Mutational analysis of a minibinder designed against CymR

The target was the HTH-type transcriptional regulator CymR from Verrucomicrobiota.

Target sequence: MVLTRRSKYALRALIYLARVRGTGAVLIGEIAEKERIPKKFLEAILLELKNKGILESRRGKGGGYQLAESADKVMVGQIIRLMDGPIAPVRCVSPTAYAPCDDCPNEETCTIRVIMREIRAKICEVVDRTSLSDLVEREEQLRLAANRALSFDI

Starting binder sequence: MTLEEIKEFVEERADEDFEEFKEAALELIEEMDDEELEELLDVLIEGAEEDPELADKFINLYFIVFEVEEERANQ

All structures and binding effects described here were computed, and none was measured.

The first variant introduced A48M/Y62Q/F63E into the starting design. Binder Ala48 had grazed target Leu47 and Asn51, while Tyr62 lay against target Lys40 and Ala44 and hydrogen-bonded to the Lys40 backbone. Phe63 sat among target Arg6, Phe41, Ala44 and Ile45. The mutations were predicted to hurt binding severely. No reliable complex was obtained, possibly because a carboxylate had replaced a ring in largely nonpolar surroundings, and the starting design remained the incumbent.

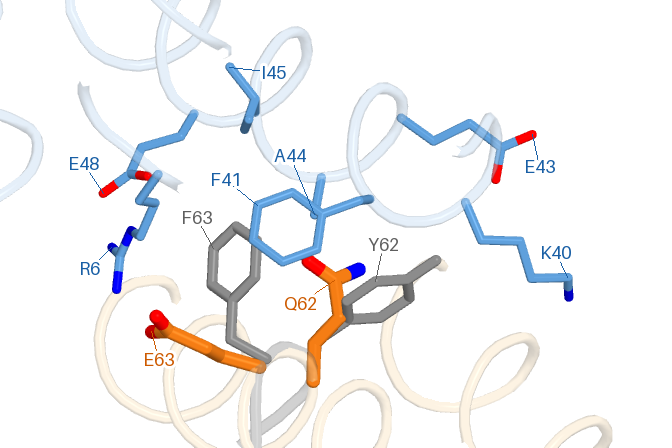
F63E and Y62Q are overlaid on the starting pose, with old side chains gray, new ones orange and target residues, including Arg6, Lys40 and Phe41, blue. In every panel, a dashed line is a polar contact in that particular model; the text counts only contacts that most of the models share.

In E49W/A55S/F63L, Phe63 was replaced along with Glu49, which had rested on target Leu47, and Ala55, which brushed target Asn51. Under these mutations, the predicted interface became much weaker. The binder could not be placed with confidence. Leucine may have been too small to stand in for the ring, although the bulky tryptophan could also have been responsible.

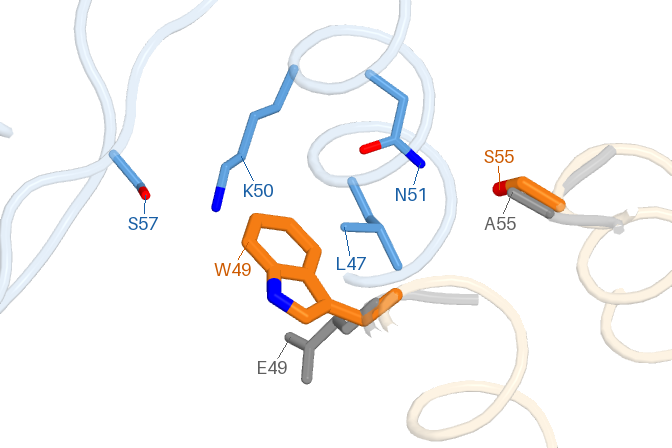
E49W and A55S are overlaid on the starting pose near target Leu47 and Asn51.

The variant I45M/E49K/I59L altered binder Ile45, which had contacted target Glu43, Ala44 and Leu47, together with Glu49 on target Leu47 and Ile59 on target Glu48. The modelled grip was thereby tightened, and this variant became the incumbent. Lys49 formed a salt bridge with target Glu43, Leu59 spread across target Ala44, Leu47 and Glu48, and Met45 retained target Glu43 and Ala44. Binder Glu67 also gained a salt bridge to target Arg5. Both the complementary charge and the better fit of leucine plausibly contributed, but neither was tested alone.

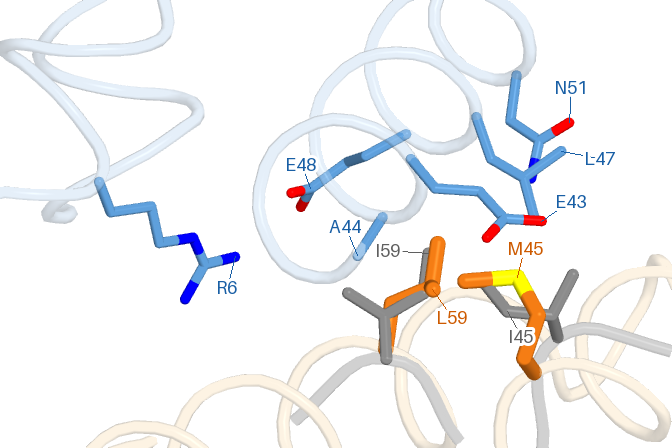
I59L and I45M are shown with target Glu43, Ala44, Leu47 and Glu48.

M45K/A48F changed two residues of binder helix 3: Met45, which lay on target Glu43 and Ala44, and Ala48, at the edge of target Leu47. The pair was predicted to harm binding greatly and gave no dependable pose. Lysine might have paired with target Glu43, but any such benefit was perhaps outweighed by poorer nonpolar packing or crowding by the new ring.

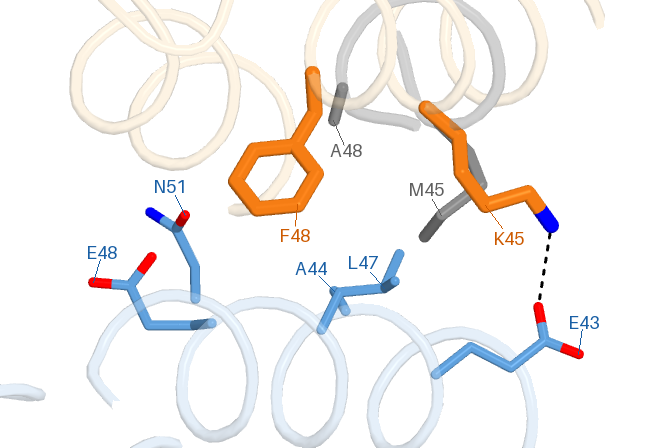
M45K and A48F are shown with target Glu43, Ala44 and Leu47.

F63L/E67D/E70Q removed the Phe63 ring from its site beside target Phe41 and changed both binder glutamates that paired with target Arg5. With these mutations, the computed interface became far weaker. No trustworthy contacts could be assigned. Shortening one acid and neutralizing the other probably compromised the salt bridges, and F63L had now appeared in two large losses.

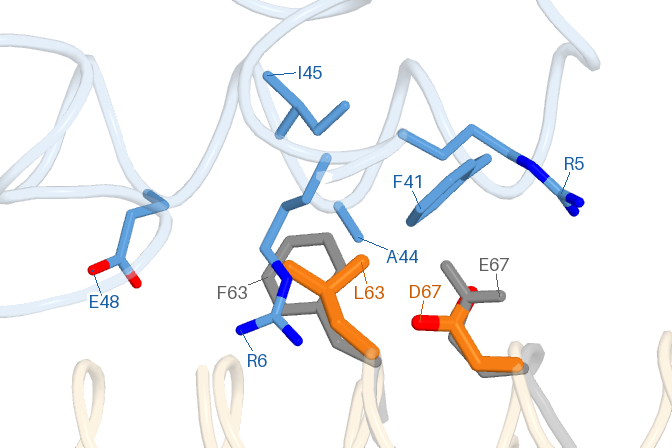
F63L and E67D are shown with target Arg5, Arg6 and Phe41.

The binder was next altered by E19Q/M45L/F63N. Glu19, in helix 2, had no persistent target contact, whereas Met45 and Phe63 both met target Ala44 and its neighbors. The predicted hold was greatly loosened, leaving the bound arrangement uncertain. A small, polar asparagine seemed a poor substitute for the phenyl ring, though its effect could not be separated from the others.

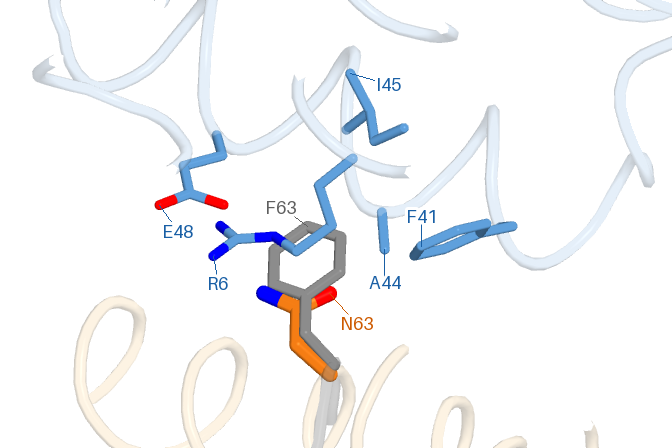
F63N is shown with target Arg6, Phe41, Ala44 and Ile45.

E19P/A55S combined another change at Glu19 with one at Ala55, the helix 4 residue that just reached target Asn51. It was predicted to leave binding essentially unchanged, and the incumbent was kept. Ser55 hydrogen-bonded to target Asn51, and Pro19 made glancing contact with target Arg91. The new bond may have been worth little in competition with water, or offset by the cost of proline in a helix.

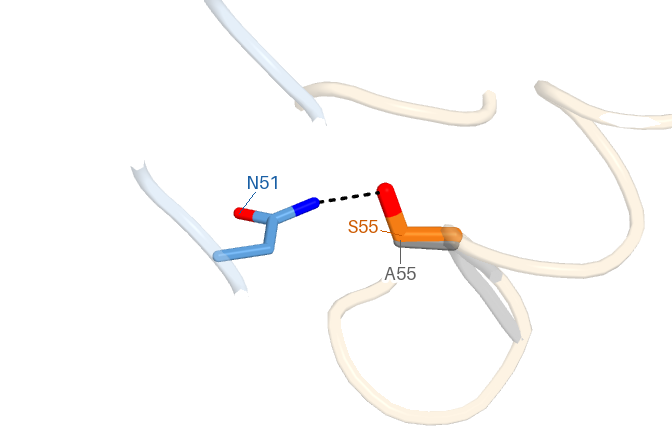
A55S is shown with target Asn51.

M45R/L59R placed arginines where Met45 had covered target Glu43 and Ala44 and where Leu59 had covered target Ala44, Leu47 and Glu48. Under this pair, the modelled interface became much weaker, with no convincing pose. Despite the nearby glutamates, this stretch of the target appeared to favor nonpolar partners, presumably because a charged group pressed against alanine and leucine loses water without compensation.

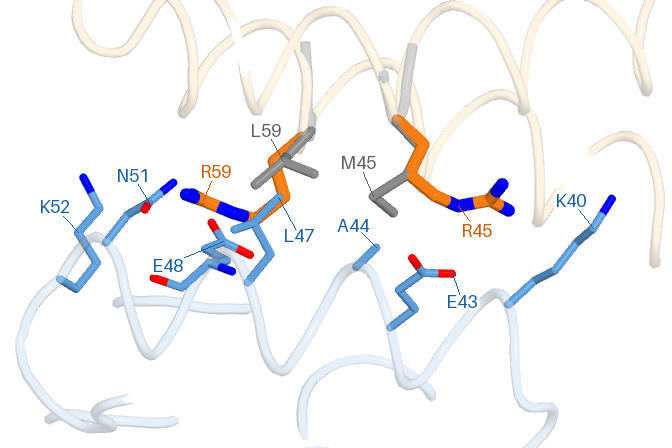
L59R and M45R are overlaid on the incumbent's pose with target Glu43, Ala44, Leu47 and Glu48.

E38L/M45V replaced binder Glu38, a salt-bridge partner of target Lys40, and Met45, which rested on target Glu43 and Ala44. The computed grip was thereby loosened considerably. The complex was too uncertain to interpret, but leucine could not have kept the ion pair, and valine, which is short and less suited to helices, may have added to the loss.

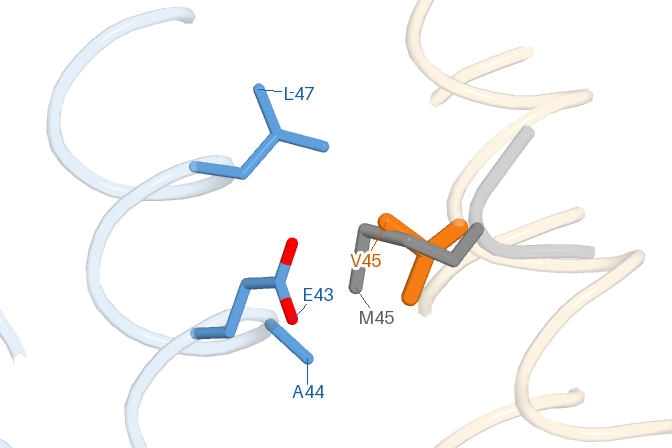
M45V is shown with target Glu43, Ala44 and Leu47.

L59A/Y62F/E67M lay entirely in binder helix 4. Leu59 had contacted target Ala44, Leu47 and Glu48, Tyr62 had hydrogen-bonded to the backbone of target Lys40, and Glu67 had paired with target Arg5. The combination was predicted to impair binding severely and yielded no reliable structure. Nonpolar bulk, a hydroxyl and a charge were removed at once, so the loss may have been cumulative.

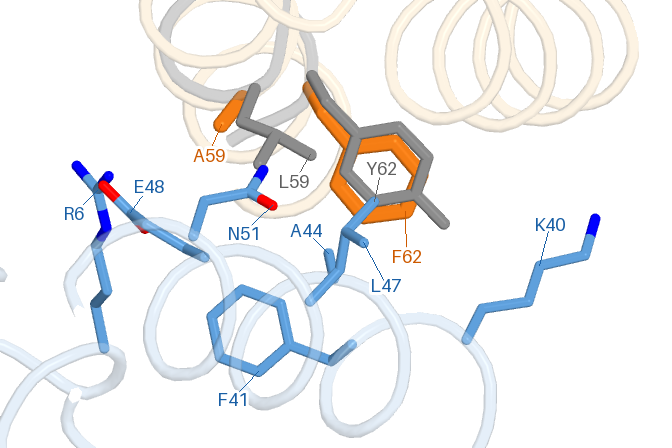
Y62F and L59A are shown with target Lys40, Ala44, Leu47 and Glu48.

K49R/L59Y/E67S exchanged Lys49 and Glu67, the partners of target Glu43 and Arg5 respectively, and Leu59, which lay over target Ala44, Leu47 and Glu48. The interface was predicted to become far weaker, and the binder found no well-defined position. Because arginine preserved the charge at position 49, an oversized tyrosine or the missing acid seemed the likelier cause.

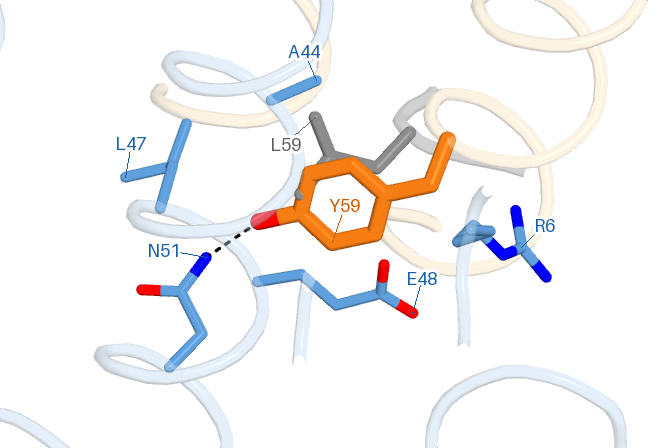
L59Y is shown with target Ala44, Leu47 and Glu48.

In D42F/M45D/F63M, the mutations fell on Asp42, which formed a salt bridge with target Lys40, and on Met45 and Phe63, which flanked target Ala44. The modelled hold was loosened sharply. No credible pose emerged. Possible causes included the lost ion pair, repulsion between the new aspartate and target Glu43, and the absence of the aromatic ring.

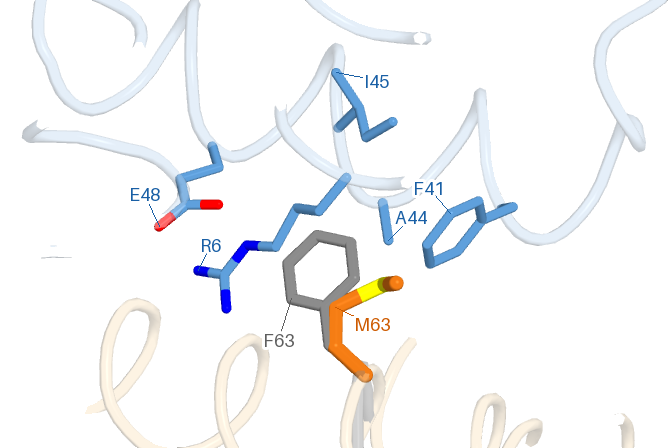
F63M is overlaid on the incumbent's pose with target Arg6, Phe41, Ala44 and Ile45.

A48L/F66H enlarged Ala48, which only skimmed target Leu47, and replaced Phe66, which leaned on target Pro38, Lys40 and Phe41. It was predicted to hurt binding badly, and its contacts could not be established. The more polar histidine may have suited target Phe41 poorly. Every enlargement of binder Ala48 had also accompanied a large loss, suggesting limited room there.

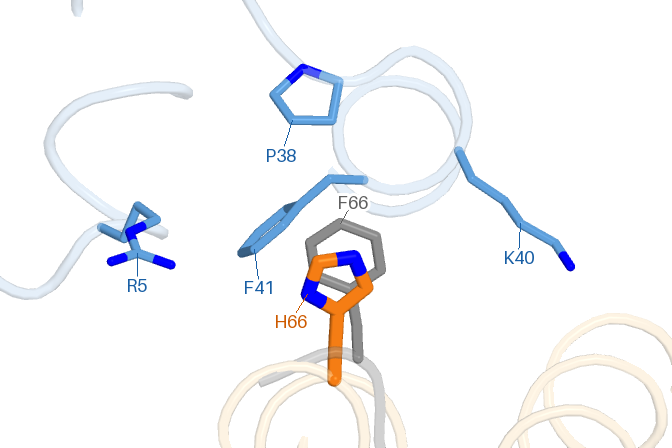
F66H is shown with target Pro38, Lys40 and Phe41.

M45Y/D56Y/L59N changed Met45 and Leu59, both in contact with target Ala44, as well as Asp56, which paired with target Lys52. Under these mutations, the computed interface became much weaker and lacked a dependable geometry. The variant probably suffered from giving up a salt bridge while exchanging aliphatic side chains for a bulky ring and a polar amide.

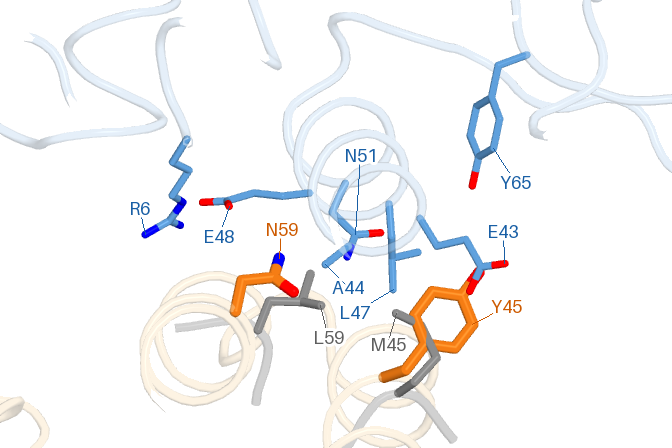
L59N and M45Y are shown with target Glu43, Ala44, Leu47 and Glu48.

D17S/Y62I altered Asp17, a loop residue without lasting target contact, and Tyr62, which lay on target Lys40 and Ala44 and bonded to the Lys40 backbone. The predicted grip was thereby tightened, and the variant became the incumbent. Ser17 made no stable contact, and Ile62 only grazed target Ala44. Binder Leu59 lost its contact with target Leu47, Asn60 its hydrogen bond to target Arg6, and Glu67 its salt bridge to target Arg5. The contacts thus did not explain the gain, although they showed that the tyrosine was dispensable.

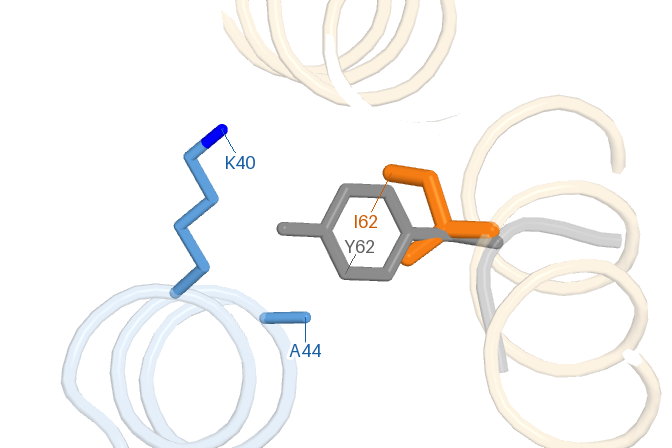
Y62I is shown with target Lys40 and Ala44.

D33S/N60L/E69Q involved binder Asp33 in a loop and Asn60 and Glu69 in helix 4, none of which consistently touched the target in the incumbent. The mutations were predicted to hurt binding and were not retained. The new residues made no regular contact either, so any explanation, such as altered binder stability or net charge, remained speculative.

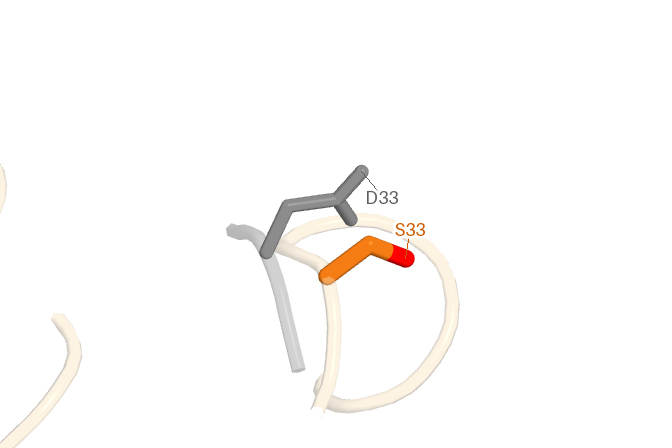
D33S is shown, with no target residue near enough to be drawn.

A55S/L59E/F63E replaced Ala55 beside target Asn51, Leu59 on target Ala44 and Glu48, and Phe63 among target Arg6, Phe41, Ala44 and Ile45. With these changes, the modelled interface became far weaker, and no reliable complex formed. Since A55S had been tolerated earlier, the glutamates were the probable cause, bringing charge onto nonpolar surface and close to target Glu48.

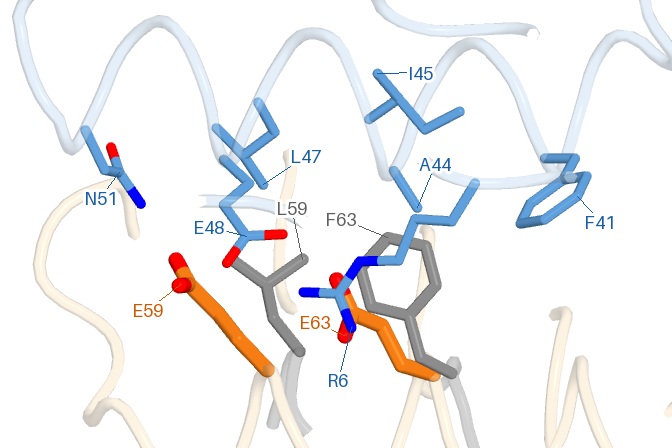
F63E and L59E are overlaid on the incumbent's pose with target Phe41, Ala44, Ile45 and Glu48.

D15G/A55S/I62M changed Asp15, a loop residue with no sustained target contact, and Ala55 and Ile62, which lightly touched target Asn51 and Ala44 respectively. The computed hold was tightened, and this variant replaced the incumbent. Ser55 hydrogen-bonded to target Asn51, Met62 settled against target Ala44, and Met45 and Leu59 both reached target Leu47. The flexible methionine may have let the helices seat more closely. A55S had brought no gain alongside E19P, so its hydrogen bond could not be given sole credit.

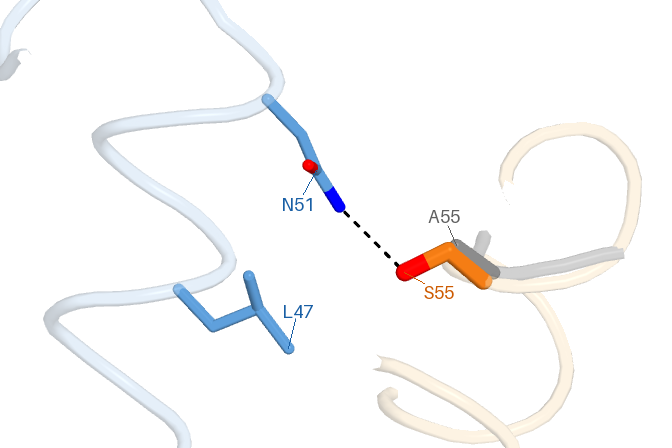
A55S is shown with target Leu47 and Asn51.

L41M/F66N replaced binder Leu41, which lay against target Lys40, and Phe66, which covered target Lys40 and Phe41. The pair was predicted to damage binding severely and was not retained. The binder could not be positioned reliably. As with F66H, the result was consistent with a need for a nonpolar ring at position 66, although neither variant isolated that change.

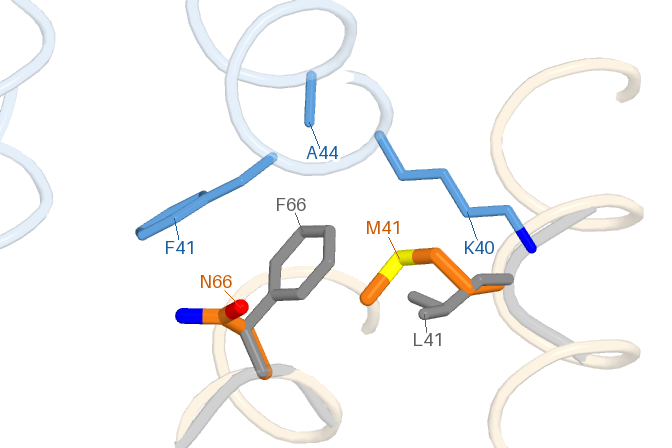
F66N and L41M are overlaid on the incumbent's pose with target Lys40, Phe41 and Ala44.

The best design overall carried D15G/D17S/I45M/E49K/A55S/I59L/Y62M relative to the start. It was predicted to bind far better than the starting design, and its interface was modelled with confidence.

Final binder sequence: MTLEEIKEFVEERAGESFEEFKEAALELIEEMDDEELEELLDVLMEGAKEDPELSDKFLNLMFIVFEVEEERANQ

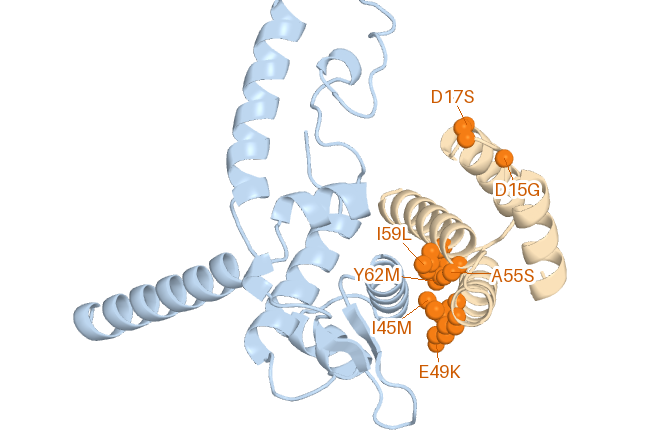
The final complex is shown with the target pale blue, the binder pale orange and the side chains that differ from the start as orange spheres.

Taken together, the predictions favored a binder whose helices 3 and 4 presented a nonpolar face to target Phe41, Ala44, Ile45 and Leu47. Phenylalanine was preferred at binder positions 63 and 66, where every replacement accompanied a large predicted loss. Met45, Leu59 and Met62 supplied medium-sized nonpolar side chains around target Ala44, and binder Leu41 lay against target Lys40. Position 62 accepted both isoleucine and methionine in improved variants.

Around this core, the predictions favored complementary polar groups: acids at binder positions 38 and 42 for target Lys40, at 56 for target Lys52 and at 70 for target Arg5, lysine at 49 for target Glu43, and serine at 55 for target Asn51. Binder Glu19 also paired with target Arg91 in the final model, although an earlier variant had lost that acid without evident cost. Because mutations were always made in combination, these preferences remained inferences. The predictions disfavored variants that put charged or strongly polar residues at binder positions 45, 59, 63 or 66, enlarged Ala48, made position 59 much smaller or larger, or removed the acids facing target Lys40 and Lys52.